# Fitting a nanobody to a bacterial thioredoxin family protein

The surface this nanobody covers is formed by two helical stretches and nearby loops of a thioredoxin family protein from Burkholderiaceae. Several acidic side chains sit there beside a small hydrophobic patch.

Target sequence: MRSNYLSATDETFEDIVLKSDVPVLLDFWAPWCSPCLALGRVLDVLLPDYEGKVVLVKVNSDQNPKLCEKHKVRGIPRLSLYRNGTEVELIEERTQGRLERFFDERFG

Starting nanobody: QLQLVESGGGLVQAGGSMRLSCAASGTGVIGSMGWHRQAPGKQRELVAKIFSATTTYDDSVKGRFTISRDNTKNTVYLQMNSLKVEDTAVYYCAARLKAEPGKKYWGQGTQVTVSS

Here is the predicted structure of the unmutated complex.
């Protein structure tokens, strides 16, 4: 099954996130992080409803120290919204209902 | 265009079970389907959602409610077990078309009342 997200690295971030013509949900995660995996499952259910209006981009925190430093990542999961090359919101919502309302307000 | 029709609500004693159904009709390929509820004086909140075979639930109902979908009938179900008085609400079916990202269709709602 094909995943509905892109992966970005220290080397590809500019092209994938900063140059994106579509808003980016930027998700810092790691494979060992249970709350990160739980958030990913919620996003897998919610984001198909916004196809073409937002793209999910994940960054593996263990493998991308420059991006973690740039974004001042202190804990994961860290979820934020990029628009036109600028990080415009840090997203604190984690529950399906709060995230769905957040997405409806921005992308609906 | 979608029309959504809920059924299965009513009165039930705490600890009991109830199954809601929602049939979708209209044109277009249905993407996600789900259930919201609105208790008196509260905002409408997402209870459960299904896309394909993947599901998500509000923490307050996890382990007690199960959402499922019959794609051949465009029907979504909510099996509600171990019902509590705080589950009392109008339950609304919601669905989205794949061709209309972000647009949500709503049913009329069905009352679920859980008595002690």
């Amino acid at each position: 099954m094909r995943s509905n997200y892109l992966s970005a690295t220290d080397e590809t971030f500019e092209d994938i996130v900063l140059k994106s013509d579509v808003p980016v949900l930027l998700d810092f995660w790691a494979p060992w992080c249970s709350p990160c995996l739980a958030l990913g499952r919620v996003l897998d259910v919610l984001l198909p409803d916004y196809e073409g209006k937002v793209v999910l981009v994940k960054v593996n925190s263990d493998q991308n120290p420059k991006l973690c430093e740039k974004h001042k990542v202190r804990g994961i999961p860290r979820l934020s919204l990029y628009r036109n090359g600028t990080e415009v919101e840090l997203i604190e919502e984690r529950t399906q209902g709060r995230l769905e309302r957040f997405f409806d307000e921005r992308f609906g | 265009q979608l029309q959504l029709v809920e059924s299965g609500g009513g009165l039930v004693q705490a600890g009991g079970s109830m199954r809601l159904s929602c049939a979708a009709s209209g044109t277009g390929v249905i993407g996600s389907m789900g259930w919201h509820r609105q208790a008196p004086g509260k905002q409408r909140e997402l209870v459960a959602k299904i896309f394909s075979a993947t599901t998500t639930y509000d923490d307050s109902v996890k382990g007690r409610f199960t959402i499922s979908r019959d794609n051949t009938k465009n029907t979504v179900y909510l099996q509600m077990n171990s019902l509590k008085v705080e589950d009392t609400a109008v339950y609304y079916c919601a669905a989205r078309l794949k061709a209309e990202p972000g647009k949500k269709y709503w049913g009329q709602g069905t009352q679920v009342t859980v008595s002690s």

Residues are numbered sequentially along each chain, not by an antibody scheme. Each design adds a mutation to the baseline, the best design so far. All structures and outcomes are computed predictions, with no experiment to confirm them.

## 1. S52E

Q: Binder S52, in CDR2, makes no consistent contact with the target. What does glutamate do here?

A: The design ranks better, and S52E joins the baseline. E52 has no consistent partner either, so contacts do not explain the gain. Longer-range attraction to target R2 is one possibility.

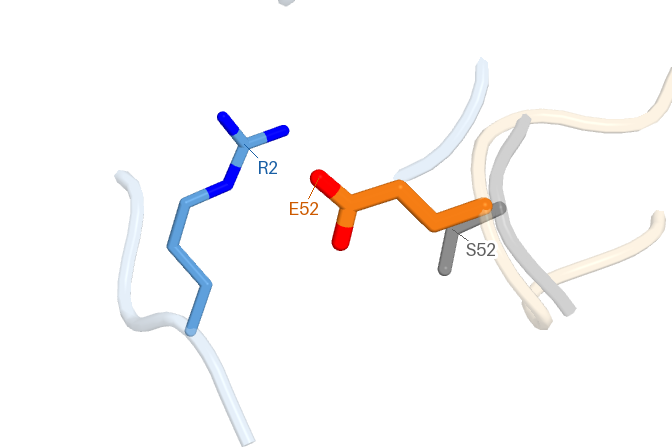
S52E near target R2, with the old side chain in gray, the new one in orange and the target in blue. These views use one predicted model apiece and draw its polar contacts as dashes; the text counts only contacts that most of the models share.

## 2. G102T

Q: Binder G102, in CDR3, hydrogen-bonds backbone to backbone with target D49. How does threonine compare?

A: It ranks far worse, and no reliable binding arrangement emerges. The bond may depend on a backbone shape or close approach that glycine allows.

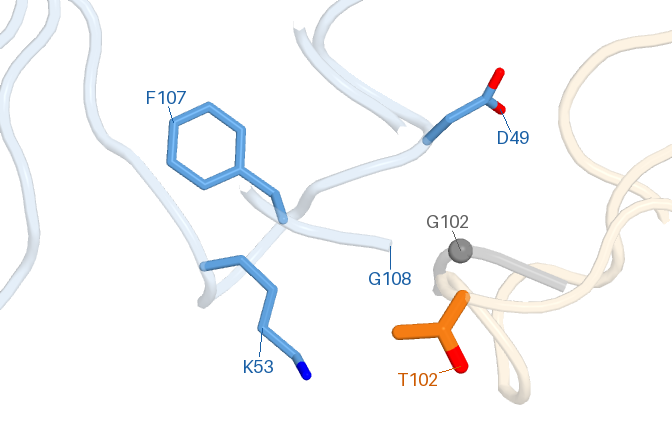
G102T laid onto the baseline pose, with target D49, K53, F107 and G108.

## 3. S32H

Q: In CDR1, binder S32 hydrogen-bonds to target D49. What happens with histidine, another hydrogen-bond donor?

A: The mutation is expected to reduce affinity sharply. The nanobody cannot be placed with confidence, perhaps because the ring needs more room than serine's hydroxyl.

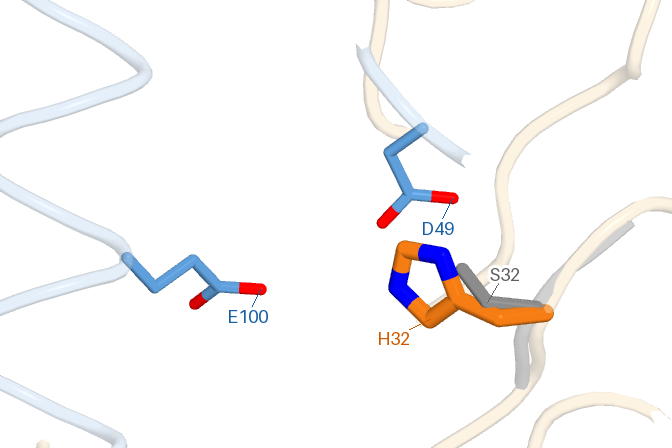
S32H laid onto the baseline pose, beside target D49 and E100.

## 4. G102H

Q: What if histidine replaces binder G102, the backbone partner of target D49?

A: This design ranks worse. H102 rests against target V45 instead of bonding to D49. Binder H36 loses its hydrogen bond to target E100, and binder L46 loses contact with target G97 and E100, suggesting that the disturbance spreads to the framework.

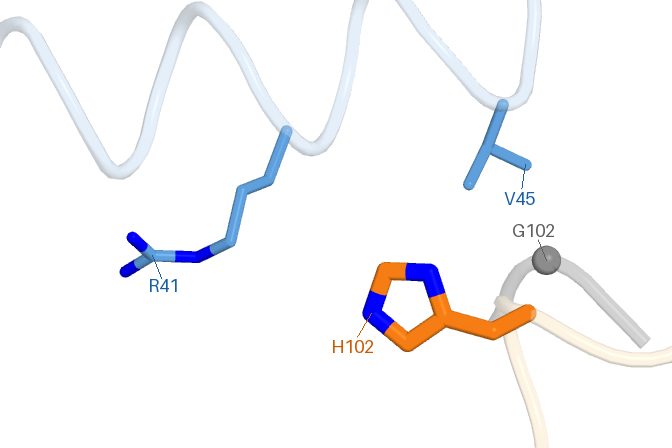
G102H with target R41 and V45, the old binder laid onto the new pose.

## 5. R96K

Q: Binder R96, in CDR3, lies against target D49 and forms salt bridges with D49, E100 and D104. Is lysine equivalent?

A: Lysine is expected to reduce affinity. K96 keeps the contacts with target D49 and D104 and adds a hydrogen bond to Y50, but drops the E100 bridge. Binder L46 also loses its backbone bond to target Q96, and binder F51 its contact with target V45. Arginine's broad, flat end may fit this site better.

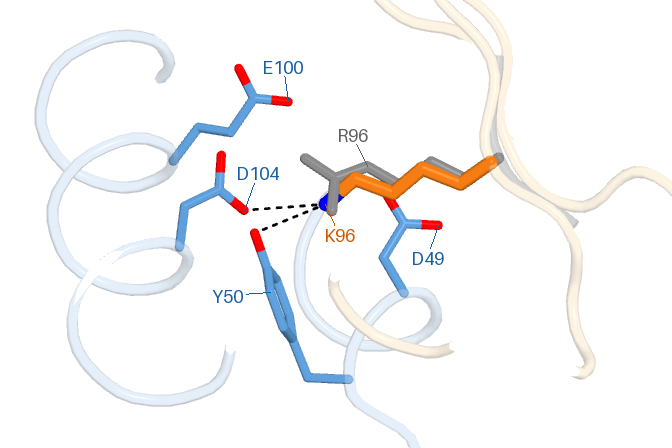
R96K among target D49, Y50, E100 and D104.

## 6. F51L

Q: Binder F51, in CDR2, covers target V45 and P48. How does the smaller leucine fare?

A: It ranks about the same, so F51 stays. L51 touches only target P48. Binder R96 gains a hydrogen bond to target Y50, while binder L46 loses its backbone bond to target Q96 and its contact with E100. An aromatic ring seems dispensable here.

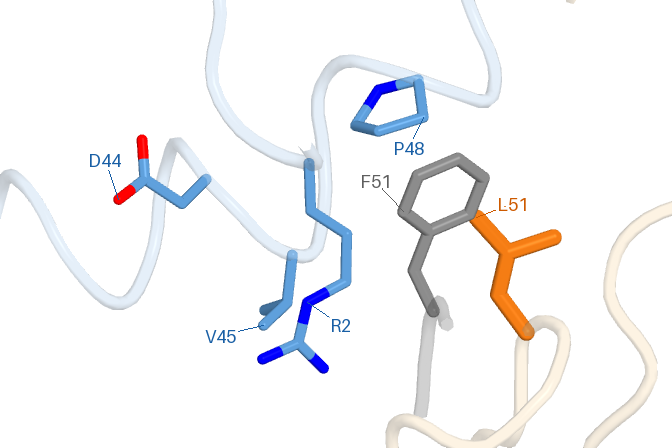
F51L with target R2, D44, V45 and P48.

## 7. D58W

Q: Binder D58, in CDR2, only grazes target Q96. What does a large tryptophan do there?

A: Predicted affinity falls steeply, and the complex has no dependable pose. Added bulk or lost negative charge could be responsible; the faint original contact does not settle it.

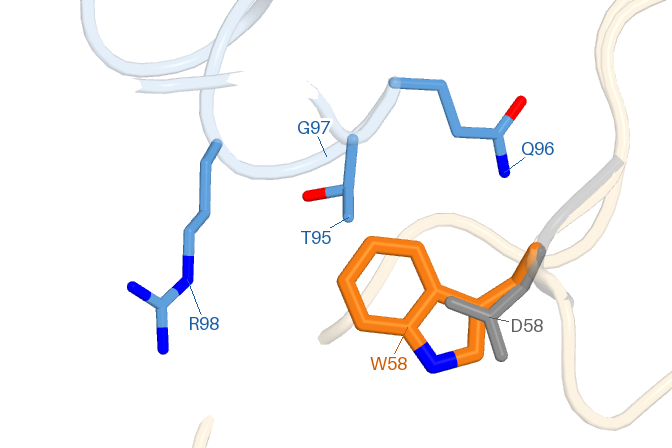
D58W laid onto the baseline pose, near target T95, Q96, G97 and R98.

## 8. S32T

Q: Threonine keeps the hydroxyl that binder S32 offers target D49. Can it stand in?

A: It ranks far worse, leaving the binding geometry uncertain. Even an extra methyl group appears hard to accommodate.

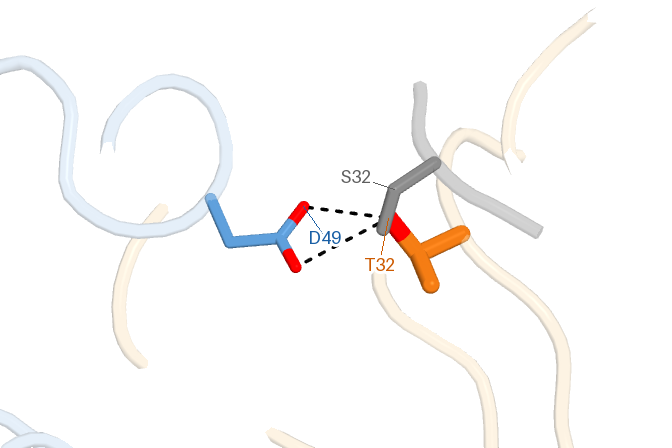
S32T beside target D49.

## 9. G102A

Q: Alanine adds just a methyl group to binder G102, whose backbone bonds to target D49. What is the effect?

A: A large drop in affinity is expected, and no convincing pose forms. With so small an addition, this points to a need for glycine itself.

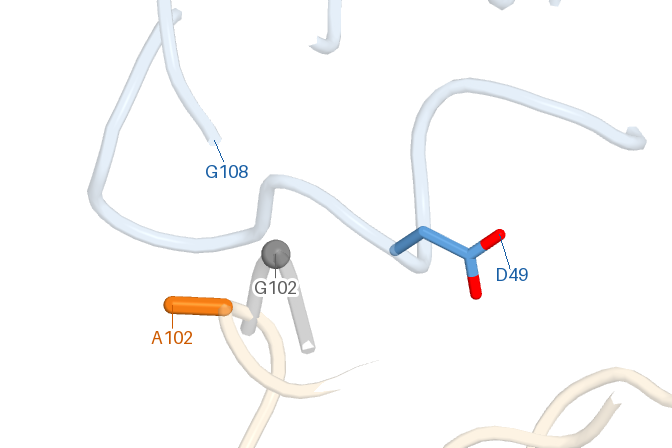
G102A with target D49 and G108.

## 10. S32K

Q: Binder S32 hydrogen-bonds to the acidic target D49. How does positively charged lysine do in its place?

A: The design ranks far worse and has no trustworthy pose. As with histidine and threonine, limited space is the likely problem, despite the complementary charge.

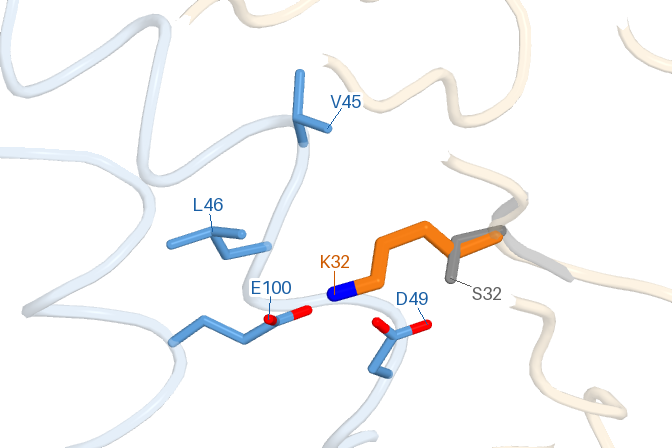
S32K laid onto the baseline pose, with target V45, L46, D49 and E100.

## 11. E52W

Q: Binder E52 has no regular partner on the target. What if it becomes tryptophan?

A: This is expected to reduce affinity greatly, and the nanobody's placement becomes uncertain. Contacts offer no explanation, though a preference for negative charge would fit both mutations at this position.

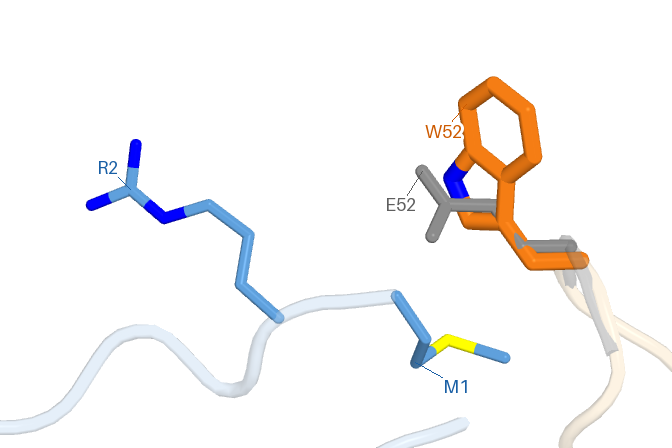
E52W near target M1 and R2.

## 12. T54L

Q: Binder T54, in CDR2, sits against target V45. What changes with leucine?

A: The design ranks far better, and T54L is carried forward. L54 lies against target D44, and binder P101 gains contact with target K53. The longer nonpolar side chain may cover the helix more snugly and help seat the binder.

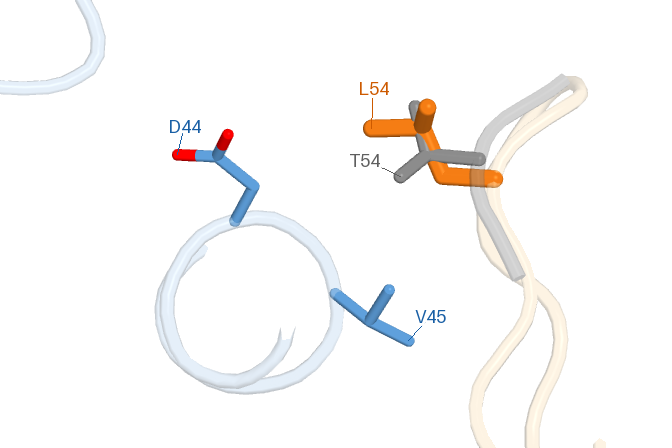
T54L beside target D44 and V45.

## 13. A53D

Q: Next door in CDR2, binder A53 has no lasting target contact. Does aspartate make a difference?

A: A53D is expected to enhance affinity and enters the baseline. Binder D53 makes no lasting contact either, so the cause is unclear. Overall charge or loop shape could contribute.

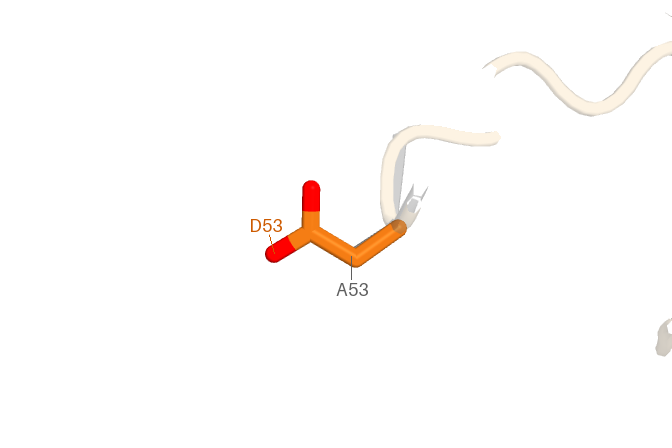
A53D, with no target residue close enough to be drawn.

## 14. G102I

Q: On this baseline, binder G102 still bonds to the backbone of target D49. How does hydrophobic isoleucine fare?

A: It ranks far worse. The pose shifts and I102 meets target V45. Binder P101 leaves target Y50 and K53, and binder R44 loses its backbone hydrogen bond to target R101. Glycine again seems necessary to position the loop.

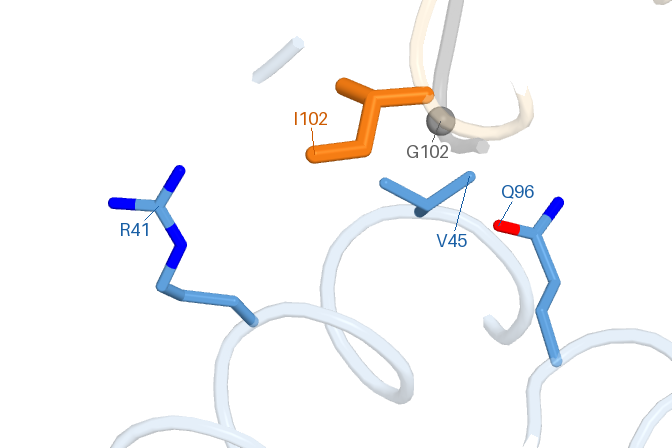
G102I with target R41, V45 and Q96, the old binder laid onto the new pose.

## 15. P101Y

Q: Binder P101, in CDR3, nestles against target Y50, E51 and K53. What does tyrosine do here?

A: Affinity is predicted to drop substantially. Y101 touches target K53 and makes a backbone hydrogen bond to it, but binder G102 loses its bond to target D49. Proline's rigidity probably helps orient the neighboring glycine.

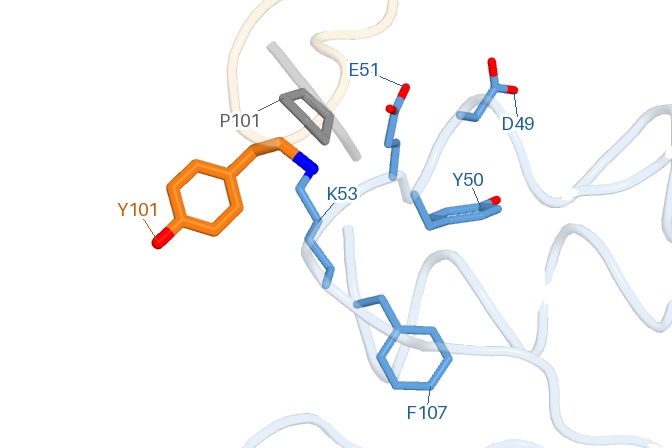
P101Y with target D49, Y50, E51, K53 and F107.

## 16. R96F

Q: Binder R96 forms salt bridges with target D49, E100 and D104. What happens with uncharged phenylalanine?

A: The ranking is essentially unchanged, and R96 stays. F96 lies against target D49 and Y50, and binder S32 gains a backbone hydrogen bond to target D49. These contacts may offset the lost bridges. Given lysine's result, a flat side chain may matter more than charge.

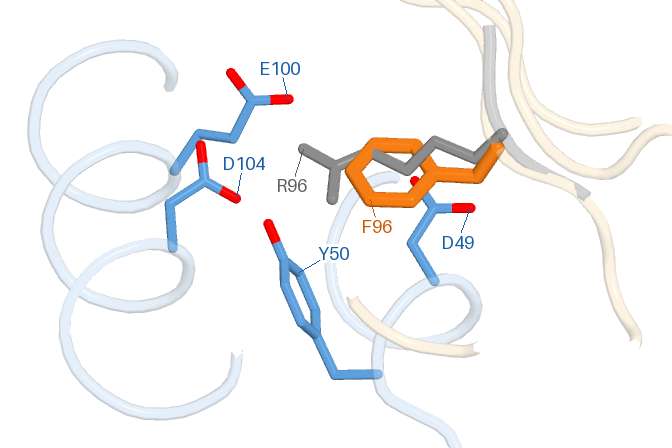
R96F among target D49, Y50, E100 and D104.

## What this target wants from a binder

The best design comes from step 13. It carries S52E/A53D/T54L, ranks far better than the start and has a confidently predicted interface.

Final nanobody: QLQLVESGGGLVQAGGSMRLSCAASGTGVIGSMGWHRQAPGKQRELVAKIFEDLTTYDDSVKGRFTISRDNTKNTVYLQMNSLKVEDTAVYYCAARLKAEPGKKYWGQGTQVTVSS

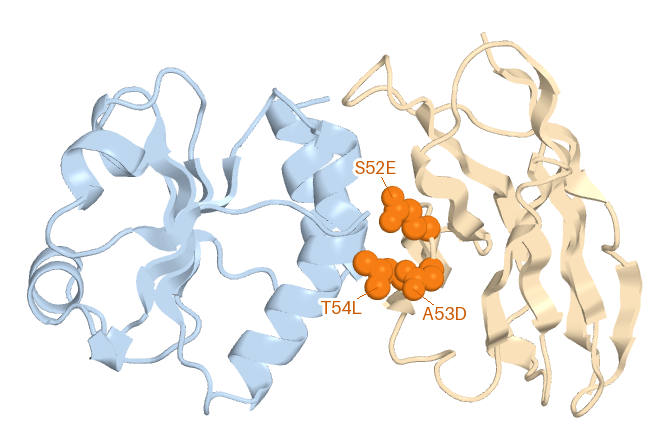
The final complex, with the target in pale blue, the binder in pale orange and the S52E/A53D/T54L side chains as orange spheres.

The predictions favor a binder organized around target D49. It receives a hydrogen bond from binder S32, a backbone bond from G102, and salt bridges from K49 and R96. Binder K104 pairs with target E100 and D104, while framework residues H36, R44, L46 and V47 hold the target helix running from Q96 through R101. Binder K49, K104 and these framework positions are untested.

In CDR2, the favored choices are leucine at 54, which in the final model touches target R2 and D44, and acidic residues at 52 and 53. Binder position 51 accepts phenylalanine or leucine, and 96 does better with arginine or phenylalanine than with lysine.

The predictions argue against tryptophan at binder positions 52 and 58, and against enlarging S32. They also favor keeping the binder's P101 and G102 together, since every replacement tried at either position ranks lower.